A tyrosine on one strand of the target, a DUF5666 domain-containing protein from Pseudomonadota, offered a broad aromatic surface in a patch otherwise rich in charged side chains. The starting binder, a nanobody of 119 residues, met this ring with both its CDR1 and CDR3 loops.

Target sequence: MKQFKTLLTQLLVITSLMLPWATTAALETFEKAGHITSIGYDTFTMRDQKYRISPSAQLKSNDASRNKFSDFKKGDEIYFKGKILNGVFYVDIIFYEKPDLS

Starting nanobody: QVKLQESGGGLVQPGESLTLSCAVSVRISSFLDLGWYRQAPGKQREMVASIDSDGGTYYLDSVKGRFTVSRDNTKNTVKLQMNSLKPEDTAIYYCNARGLRGYDLASYWGQGTQVTVSS

This is the structural model for those sequences.
């Protein structure tokens, strides 16, 4: 009886201590679309927000002229998603589709 | 099923105005980009105006200052106000919505509405 109550109390304490870490470890993510306003080596801006391209970022493109990040130019429309860490917007995947000309 | 339905097209004189409306069957807040495209006879379809989820707008140079795109999340509609219409604006106008579904980009189109500006 006493050992069972003590074990339940210890389990509750451990669970309580782990909950704050789980909530503080929650990753803030984003999904955005728009036209590139400026472009750097591993960064770009859109509406005055700077984005950093993660080293492992993926590019999904249907256009050979936009098949790597260095192909992109000011004015290109992109769709992208990523995560926010310490106030920095890291891009993990970029989508590009050739503009519809039909 | 996502459905887009355009309305508000018609025949007008040069210099007149029209308002196009697009009714969307799902909450438009779920899309990253909403916009209008047009296609004239014998020409390629071109982007006219778009509005993203942050309220940023982008316009074809030839319509900038005359056309205004807007969205109403409450009514689930996207609008194109077309002022100072010219014969060269004659086209079928299409509503378009784009968003991410997991790791895929999804694109949805309306059936189009005819705008004719007499010459």
């Amino acid at each position: 009886m006493k050992q069972f109550k003590t074990l339940l109390t210890q389990l509750l304490v451990i669970t309580s201590l782990m909950l704050p870490w789980a909530t503080t470890a929650a990753l803030e993510t984003f999904e955005k679309a728009g036209h590139i306003t400026s472009i750097g080596y591993d960064t770009f801006t859109m509406r005055d927000q700077k984005y950093r391209i993660s080293p492992s970022a993926q590019l999904k493109s249907n256009d050979a002229s936009r098949n790597k990040f260095s192909d992109f130019k000011k004015g290109d429309e992109i769709y992208f998603k990523g995560k926010i860490l310490n106030g920095v917007f890291y891009v993990d995947i970029i989508f590009y589709e050739k503009p519809d000309l039909s | 099923q996502v459905k887009l339905q355009e309305s508000g097209g018609g025949l007008v004189q040069p210099g007149e105005s029209l308002t196009l409306s697009c009714a969307v069957s799902v909450r438009i807040s779920s899309f990253l980009d909403l916009g209008w495209y047009r296609q004239a006879p014998g020409k390629q379809r071109e982007m006219v105006a778009s509005i993203d989820s942050d309220g940023g707008t982008y316009y074809l140079d030839s319509v900038k200052g005359r056309f205004t795109v807007s969205r109403d999340n409450t009514k689930n509609t996207v609008k194109l106000q077309m002022n100072s219409l010219k014969p060269e604006d004659t086209a079928i106008y299409y509503c378009n919505a784009r968003g991410l579904r997991g790791y895929d980009l999804a694109s949805y189109w309306g059936q189009g509405t005819q705008v004719t500006v007499s010459s």

All structures and outcomes here were computed, so every statement about binding is a prediction from a modeled interface and not a measurement. Residues are numbered sequentially along each chain, without an antibody numbering scheme.

The tyrosine was the target's Y79, and the binder's L32, D33, R98 and L105 gathered around it. Each design introduced one mutation into the current lead, meaning the best binder so far, and was compared with that lead. At first this was the starting nanobody.

L105V, applied to this binder, was predicted to yield a much looser binder of the target. L105, in CDR3, had rested against the target's Y79, F95 and E97. With valine, the model could not place the binder reliably, so the new contacts were unknown. Valine is also hydrophobic, but it is shorter and branches next to the backbone, and it may have been unable to reach across the aromatic rings.

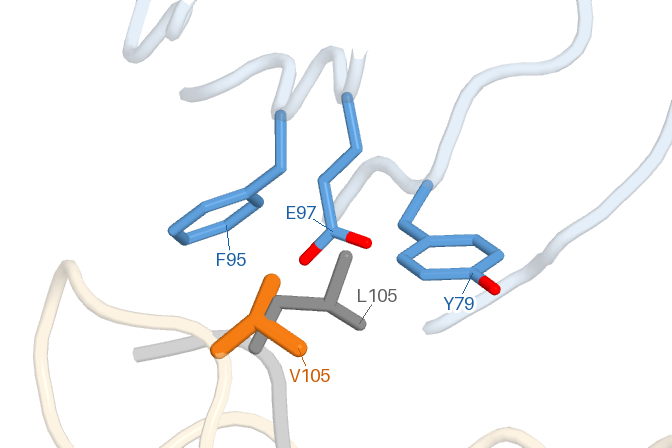
L105V beside target Y79, F95 and E97, with the old side chain in gray, the new one in orange and target residues in blue. Here and below, any dashes link polar atoms that lie close in one sampled model; the description keeps to bonds found in a majority of the models.

There was reason to expect that L100Y made binding much weaker. The binder's L100, also in CDR3, had sat among the target's E31, K81 and F95, where the carbon stems of charged residues can help to enclose a nonpolar group. The mutant had no dependable binding geometry. One plausible reading was that a large, rigid ring did not fit the space leucine had occupied.

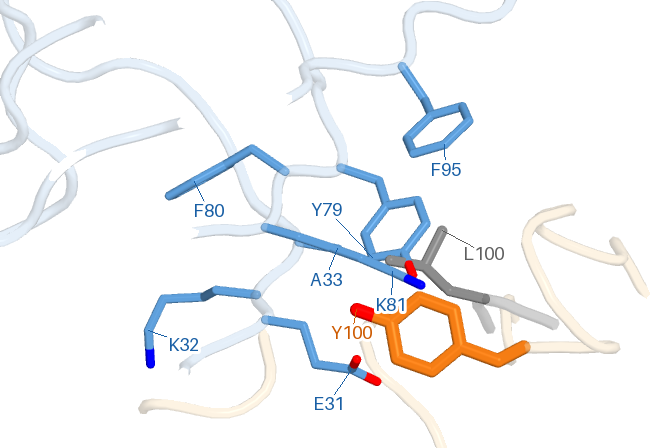
L100Y with the surrounding target residues, including E31, Y79, K81 and F95.

Predicted binding under L100M was impaired, though less severely. Methionine kept the position nonpolar, but again no trustworthy complex emerged to show what became of the contacts with target E31, K81 and F95. Since methionine is long, unbranched and flexible, the result suggested that shape mattered here as well as hydrophobicity.

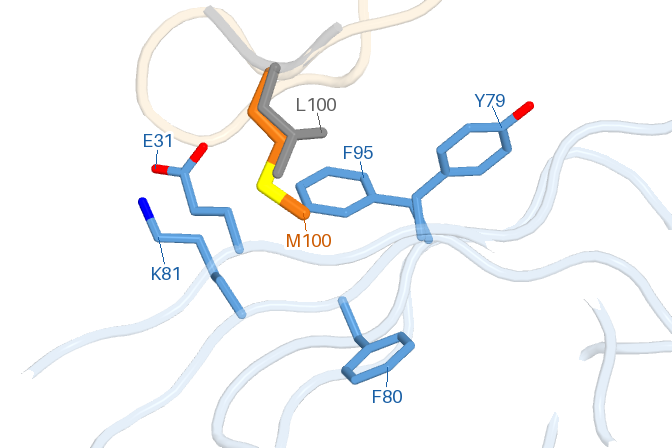
L100M near target E31, Y79, F80, K81 and F95.

With D54G, the binder appeared in the model to hold the target less tightly. D54, in CDR2, had lain against the target's K32 and formed a salt bridge with it. Glycine has no side chain to do either job, and it also loosens a loop. The mutant's placement was uncertain, but losing the charge pair was a reasonable explanation.

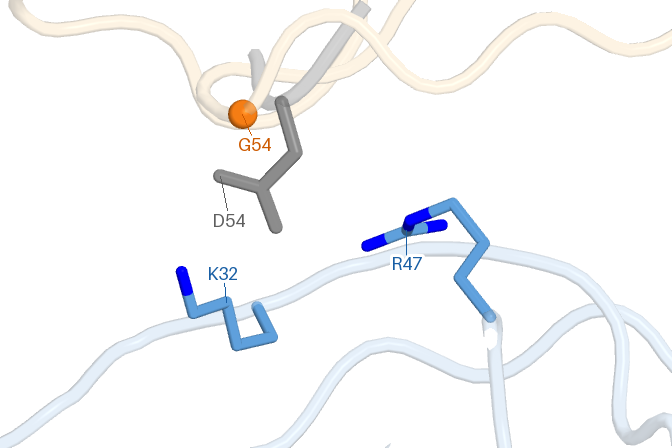
D54G alongside target K32 and R47.

For Y58P, the computed verdict was a binder likely looser than the current lead. The ring of Y58, in CDR2, had leaned on the target's H35, and the proline design could not be positioned with confidence. Proline reaches less far, lacks a backbone NH and restricts the chain, so it could have disturbed the local fold as well as the contact.

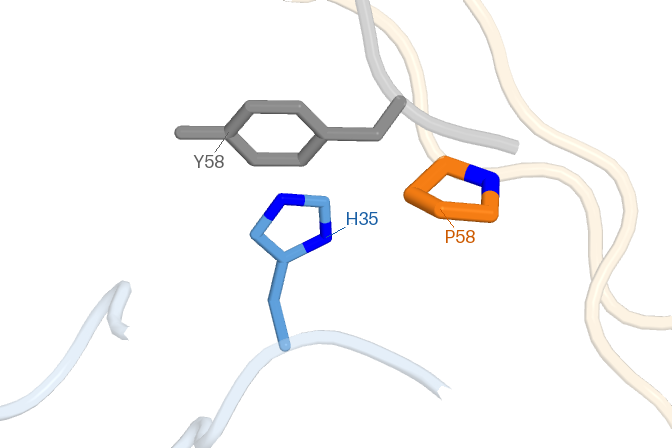
Y58P opposite target H35.

L32K yielded a far looser binder in the prediction. The binder's L32, in CDR1, had nestled against the target's E31, K32, A33 and Y79. Although lysine might in principle have paired with E31, the model settled on no reliable arrangement. A charge was probably costly in a place suited to nonpolar packing, particularly beside the target's own K32.

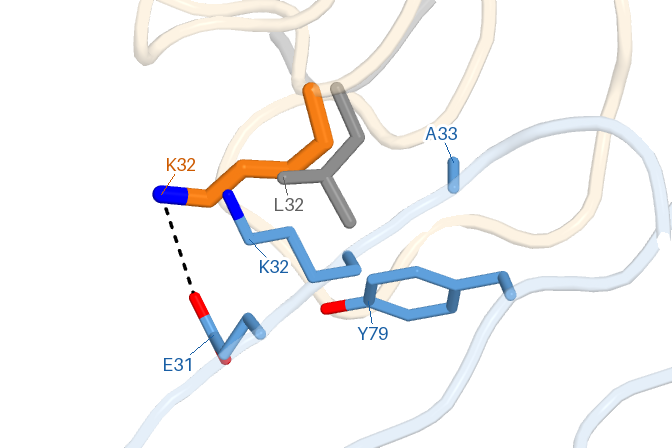
L32K among target E31, K32, A33 and Y79.

D54Y was expected to make binding much weaker. Like glycine, tyrosine gave up the negative charge that had paired with target K32, and it left the binding geometry unresolved. Its larger penalty suggested that added bulk compounded the loss of the salt bridge.

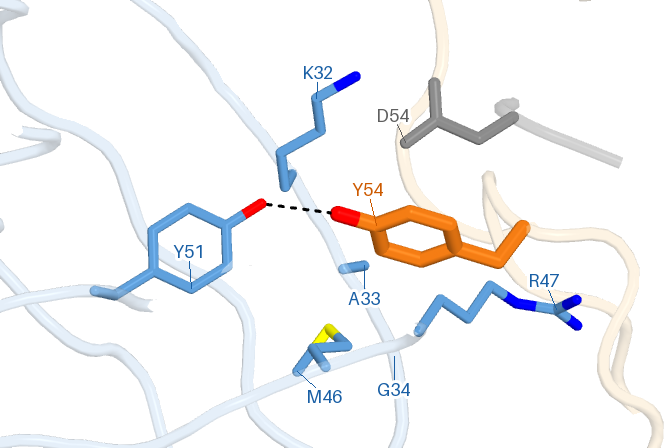
D54Y with nearby target residues, including K32, A33 and R47.

Modeled binding under D33K was greatly improved. The binder's D33, in CDR1, had touched the target's Y79 while sitting close to E77, which placed like charges together. Lysine kept the Y79 contact, lay against E77 and formed a salt bridge with it. Further salt bridges appeared in CDR3, from binder R98 to target E97 and from binder D104 to target K60. Turning repulsion into attraction probably let the wider interface settle. This design became the current lead.

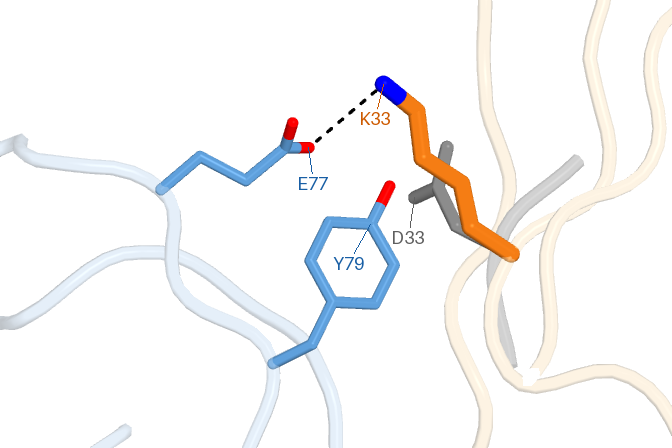
D33K next to target E77 and Y79.

With D104G, the binder appeared to bind about as tightly as the new lead in the calculation. The salt bridge from this CDR3 position to target K60 vanished, and glycine only grazed target F95. That bridge seemed to contribute little, as can happen when water competes well for both charges. The lead kept D104.

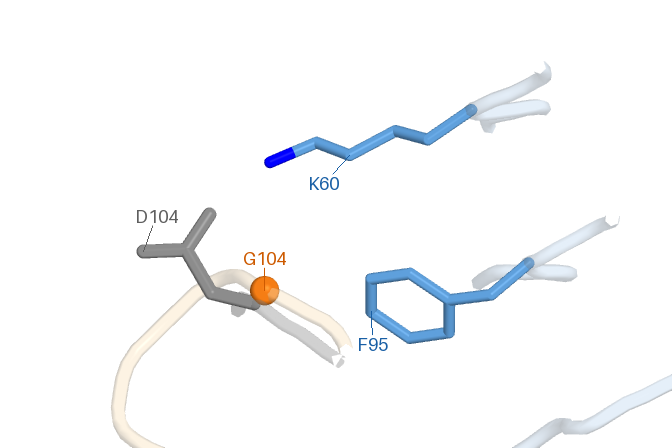
D104G in the vicinity of target K60 and F95.

The prediction for S30D was a binder on par with the current lead. Neither serine nor aspartate at this CDR1 position made a lasting contact with the target. Elsewhere, the bridge between binder D104 and target K60 dropped out, again with no evident cost. The mutation was not carried forward.

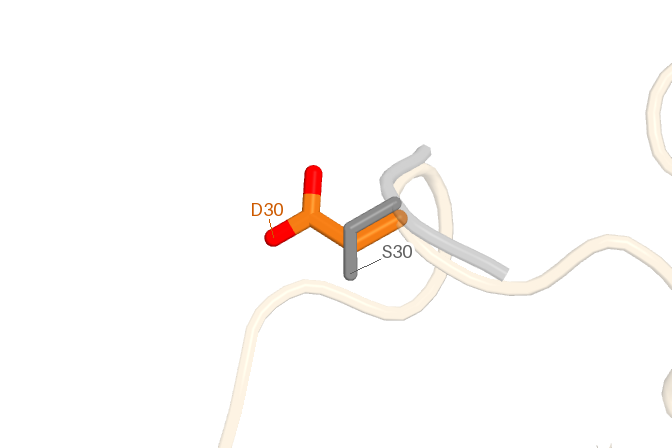
S30D, with no target residue close enough to be drawn.

L100I, applied to the current lead, was predicted to yield a tighter binder. Leucine had contacted the target's E31, K81 and F95, whereas isoleucine left E31, kept K81 and F95, and added Y79 and F80. The contact between binder L32 and target A33, seen in the starting design, also showed up again. Isoleucine has the same size as leucine but branches closer to the backbone, which apparently directed its bulk toward the aromatic residues. Together with the tyrosine and methionine results, this pointed to a preference for a compact, branched side chain. The current lead now carried D33K and L100I.

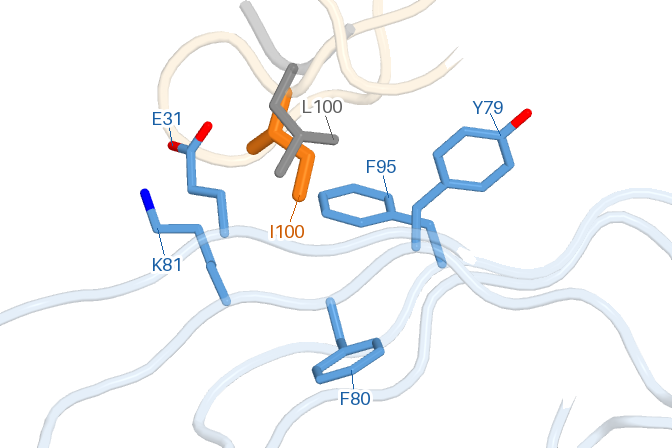
L100I among target E31, Y79, F80, K81 and F95.

There was reason to expect that S30D, made this time on the lead containing I100, made binding much weaker. As before, neither side chain engaged the target steadily, and the contacts did not explain the result. A mutation that had looked neutral in one background could not be assumed neutral in the next.

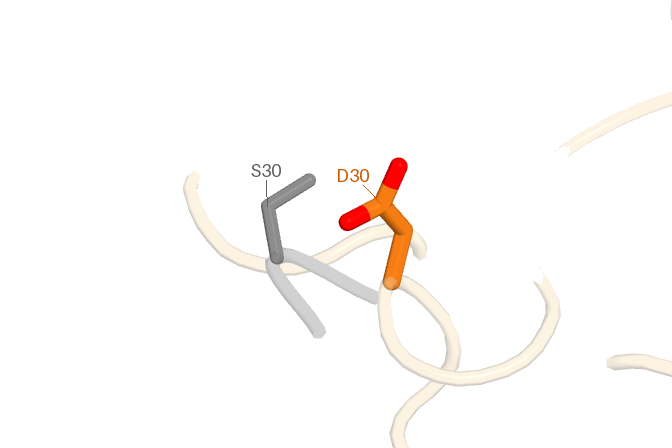
S30D in the binder carrying K33 and I100, with no target residue near enough to be shown.

Computed binding under L32T was severely impaired. Where leucine had touched the target's E31, K32, A33 and Y79, threonine reached only E31. The binder's D54 also lost the contact it made with target R47 in the lead. The smaller, more polar side chain seemed to leave this part of the interface underfilled.

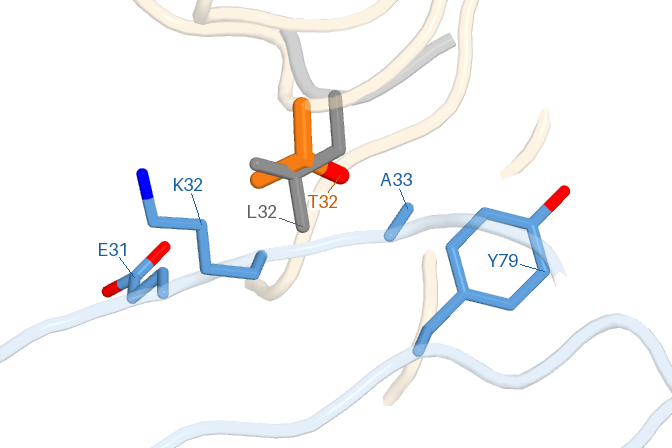
L32T facing target E31, K32, A33 and Y79.

With A106L, the modeled binder appeared to hold the target about as tightly as before. This CDR3 position had no persistent target contact as either alanine or leucine, even though it directly followed L105. The extra hydrophobic surface presumably found nothing on the target to cover, and the lead kept alanine.

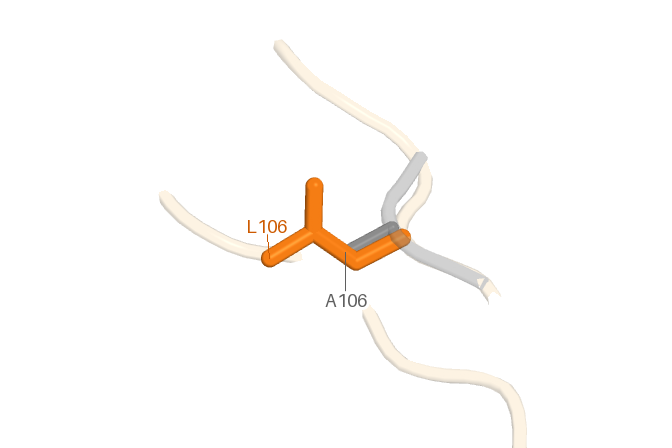
A106L, with no target residue within drawing range.

For Y58Q, the computed outcome was a binder likely level with the current lead. Glutamine still lay against the target's H35, as tyrosine had, and added a hydrogen bond to it. An aromatic ring was therefore not required, and the hydrogen bond may have offset the smaller packing surface. The earlier proline result could then be read as a problem of backbone geometry or reach. The lead retained Y58.

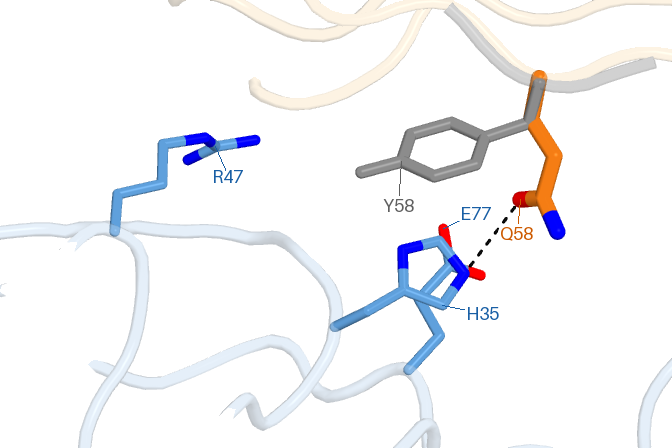
Y58Q near target H35, R47 and E77.

L32F yielded a much looser binder according to the model. Phenylalanine touched the same target residues as leucine, E31, K32, A33 and Y79, but the binder shifted on the target. Binder S53 gained a contact with target A33 and a hydrogen bond to its backbone. Meanwhile, binder K33 and R98 both came away from target Y79, and binder D54 lost its salt bridge to target K32. The larger ring appeared to keep its own contacts by displacing others. Lysine, threonine and phenylalanine together suggested that this position needed both the nonpolar character and the size of leucine.

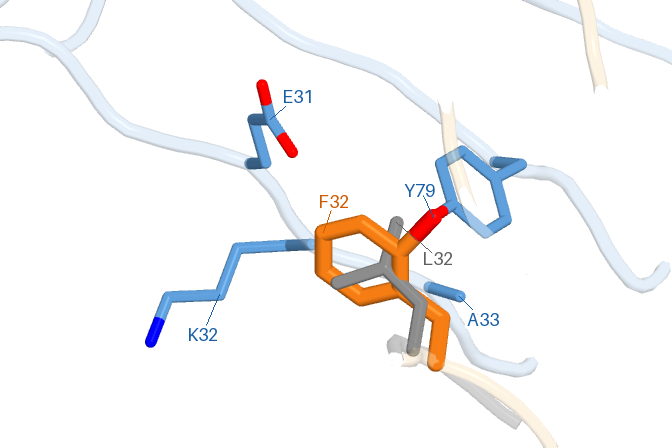
L32F set against target E31, K32, A33 and Y79.

L105T was expected to make binding far weaker. Threonine kept leucine's contacts with target Y79 and F95 but lost E97, and the binder moved. Binder K33 left target Y79 for A33 and H35, and the framework residue Y37 formed a hydrogen bond to target E77. The bridge from binder R98 to target E97 was lost, as was the contact of binder D54 with target R47. Threonine and valine are both short and branched next to the backbone, so their shared penalty implicated reach and shape more than polarity.

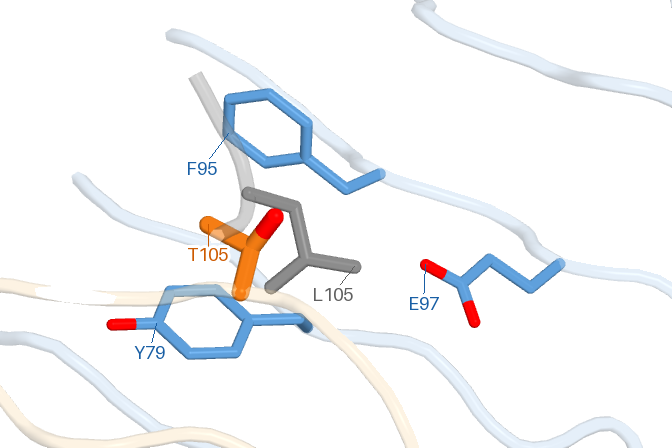
L105T beside target Y79, F95 and E97.

Predicted binding under Y103M was preserved. At this CDR3 position, methionine reproduced both the backbone hydrogen bond to target K60 and the contact with target I93. A backbone bond can survive a change of side chain, and either residue apparently offered enough nonpolar surface for I93. The lead kept Y103.

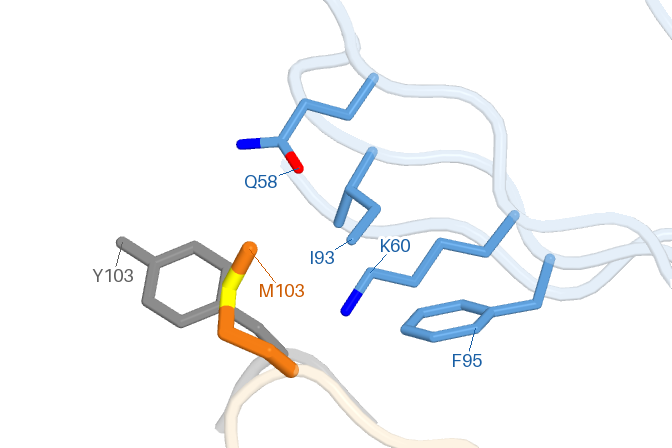
Y103M with target Q58, K60, I93 and F95.

The best design overall carried D33K and L100I. It was predicted to bind far better than the starting nanobody, and its interface was modeled with confidence.

Final nanobody: QVKLQESGGGLVQPGESLTLSCAVSVRISSFLKLGWYRQAPGKQREMVASIDSDGGTYYLDSVKGRFTVSRDNTKNTVKLQMNSLKPEDTAIYYCNARGIRGYDLASYWGQGTQVTVSS

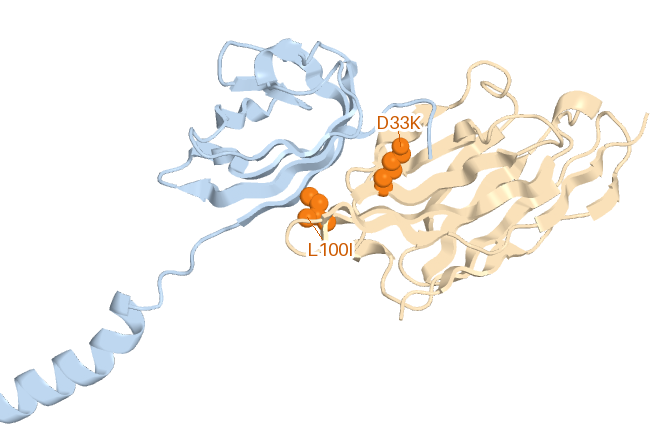
The whole final complex, with the target in pale blue, the binder in pale orange and the side chains that differ from the start as orange spheres.

For this target, the predictions favored closely fitted aliphatic side chains around Y79 and F95. On the binder, that meant leucine at 32, against the target's E31 to A33 stretch and Y79; isoleucine at 100, against Y79, F80, K81 and F95; and leucine at 105, across Y79, F95 and E97.

Around this core, they favored complementary charges, above all lysine at binder position 33 facing target E77, and aspartate at 54 facing target K32 and R47. The final model also paired binder D52 with target R47 and binder R98 with target E97, and held the backbone of binder G102 to target K81, although those positions were never varied. There was more freedom at binder position 58, which accepted tyrosine or glutamine, and at 103, which accepted tyrosine or methionine. The salt bridge from 104 looked dispensable, and leucine at 106 added nothing.

The predictions argued against an acidic residue facing target E77, and against giving up the binder's aspartate at 54. They also disfavored a charged, smaller polar or aromatic side chain at 32, tyrosine or methionine at 100, short branched residues at 105, proline at 58, and aspartate at 30 once I100 was in place.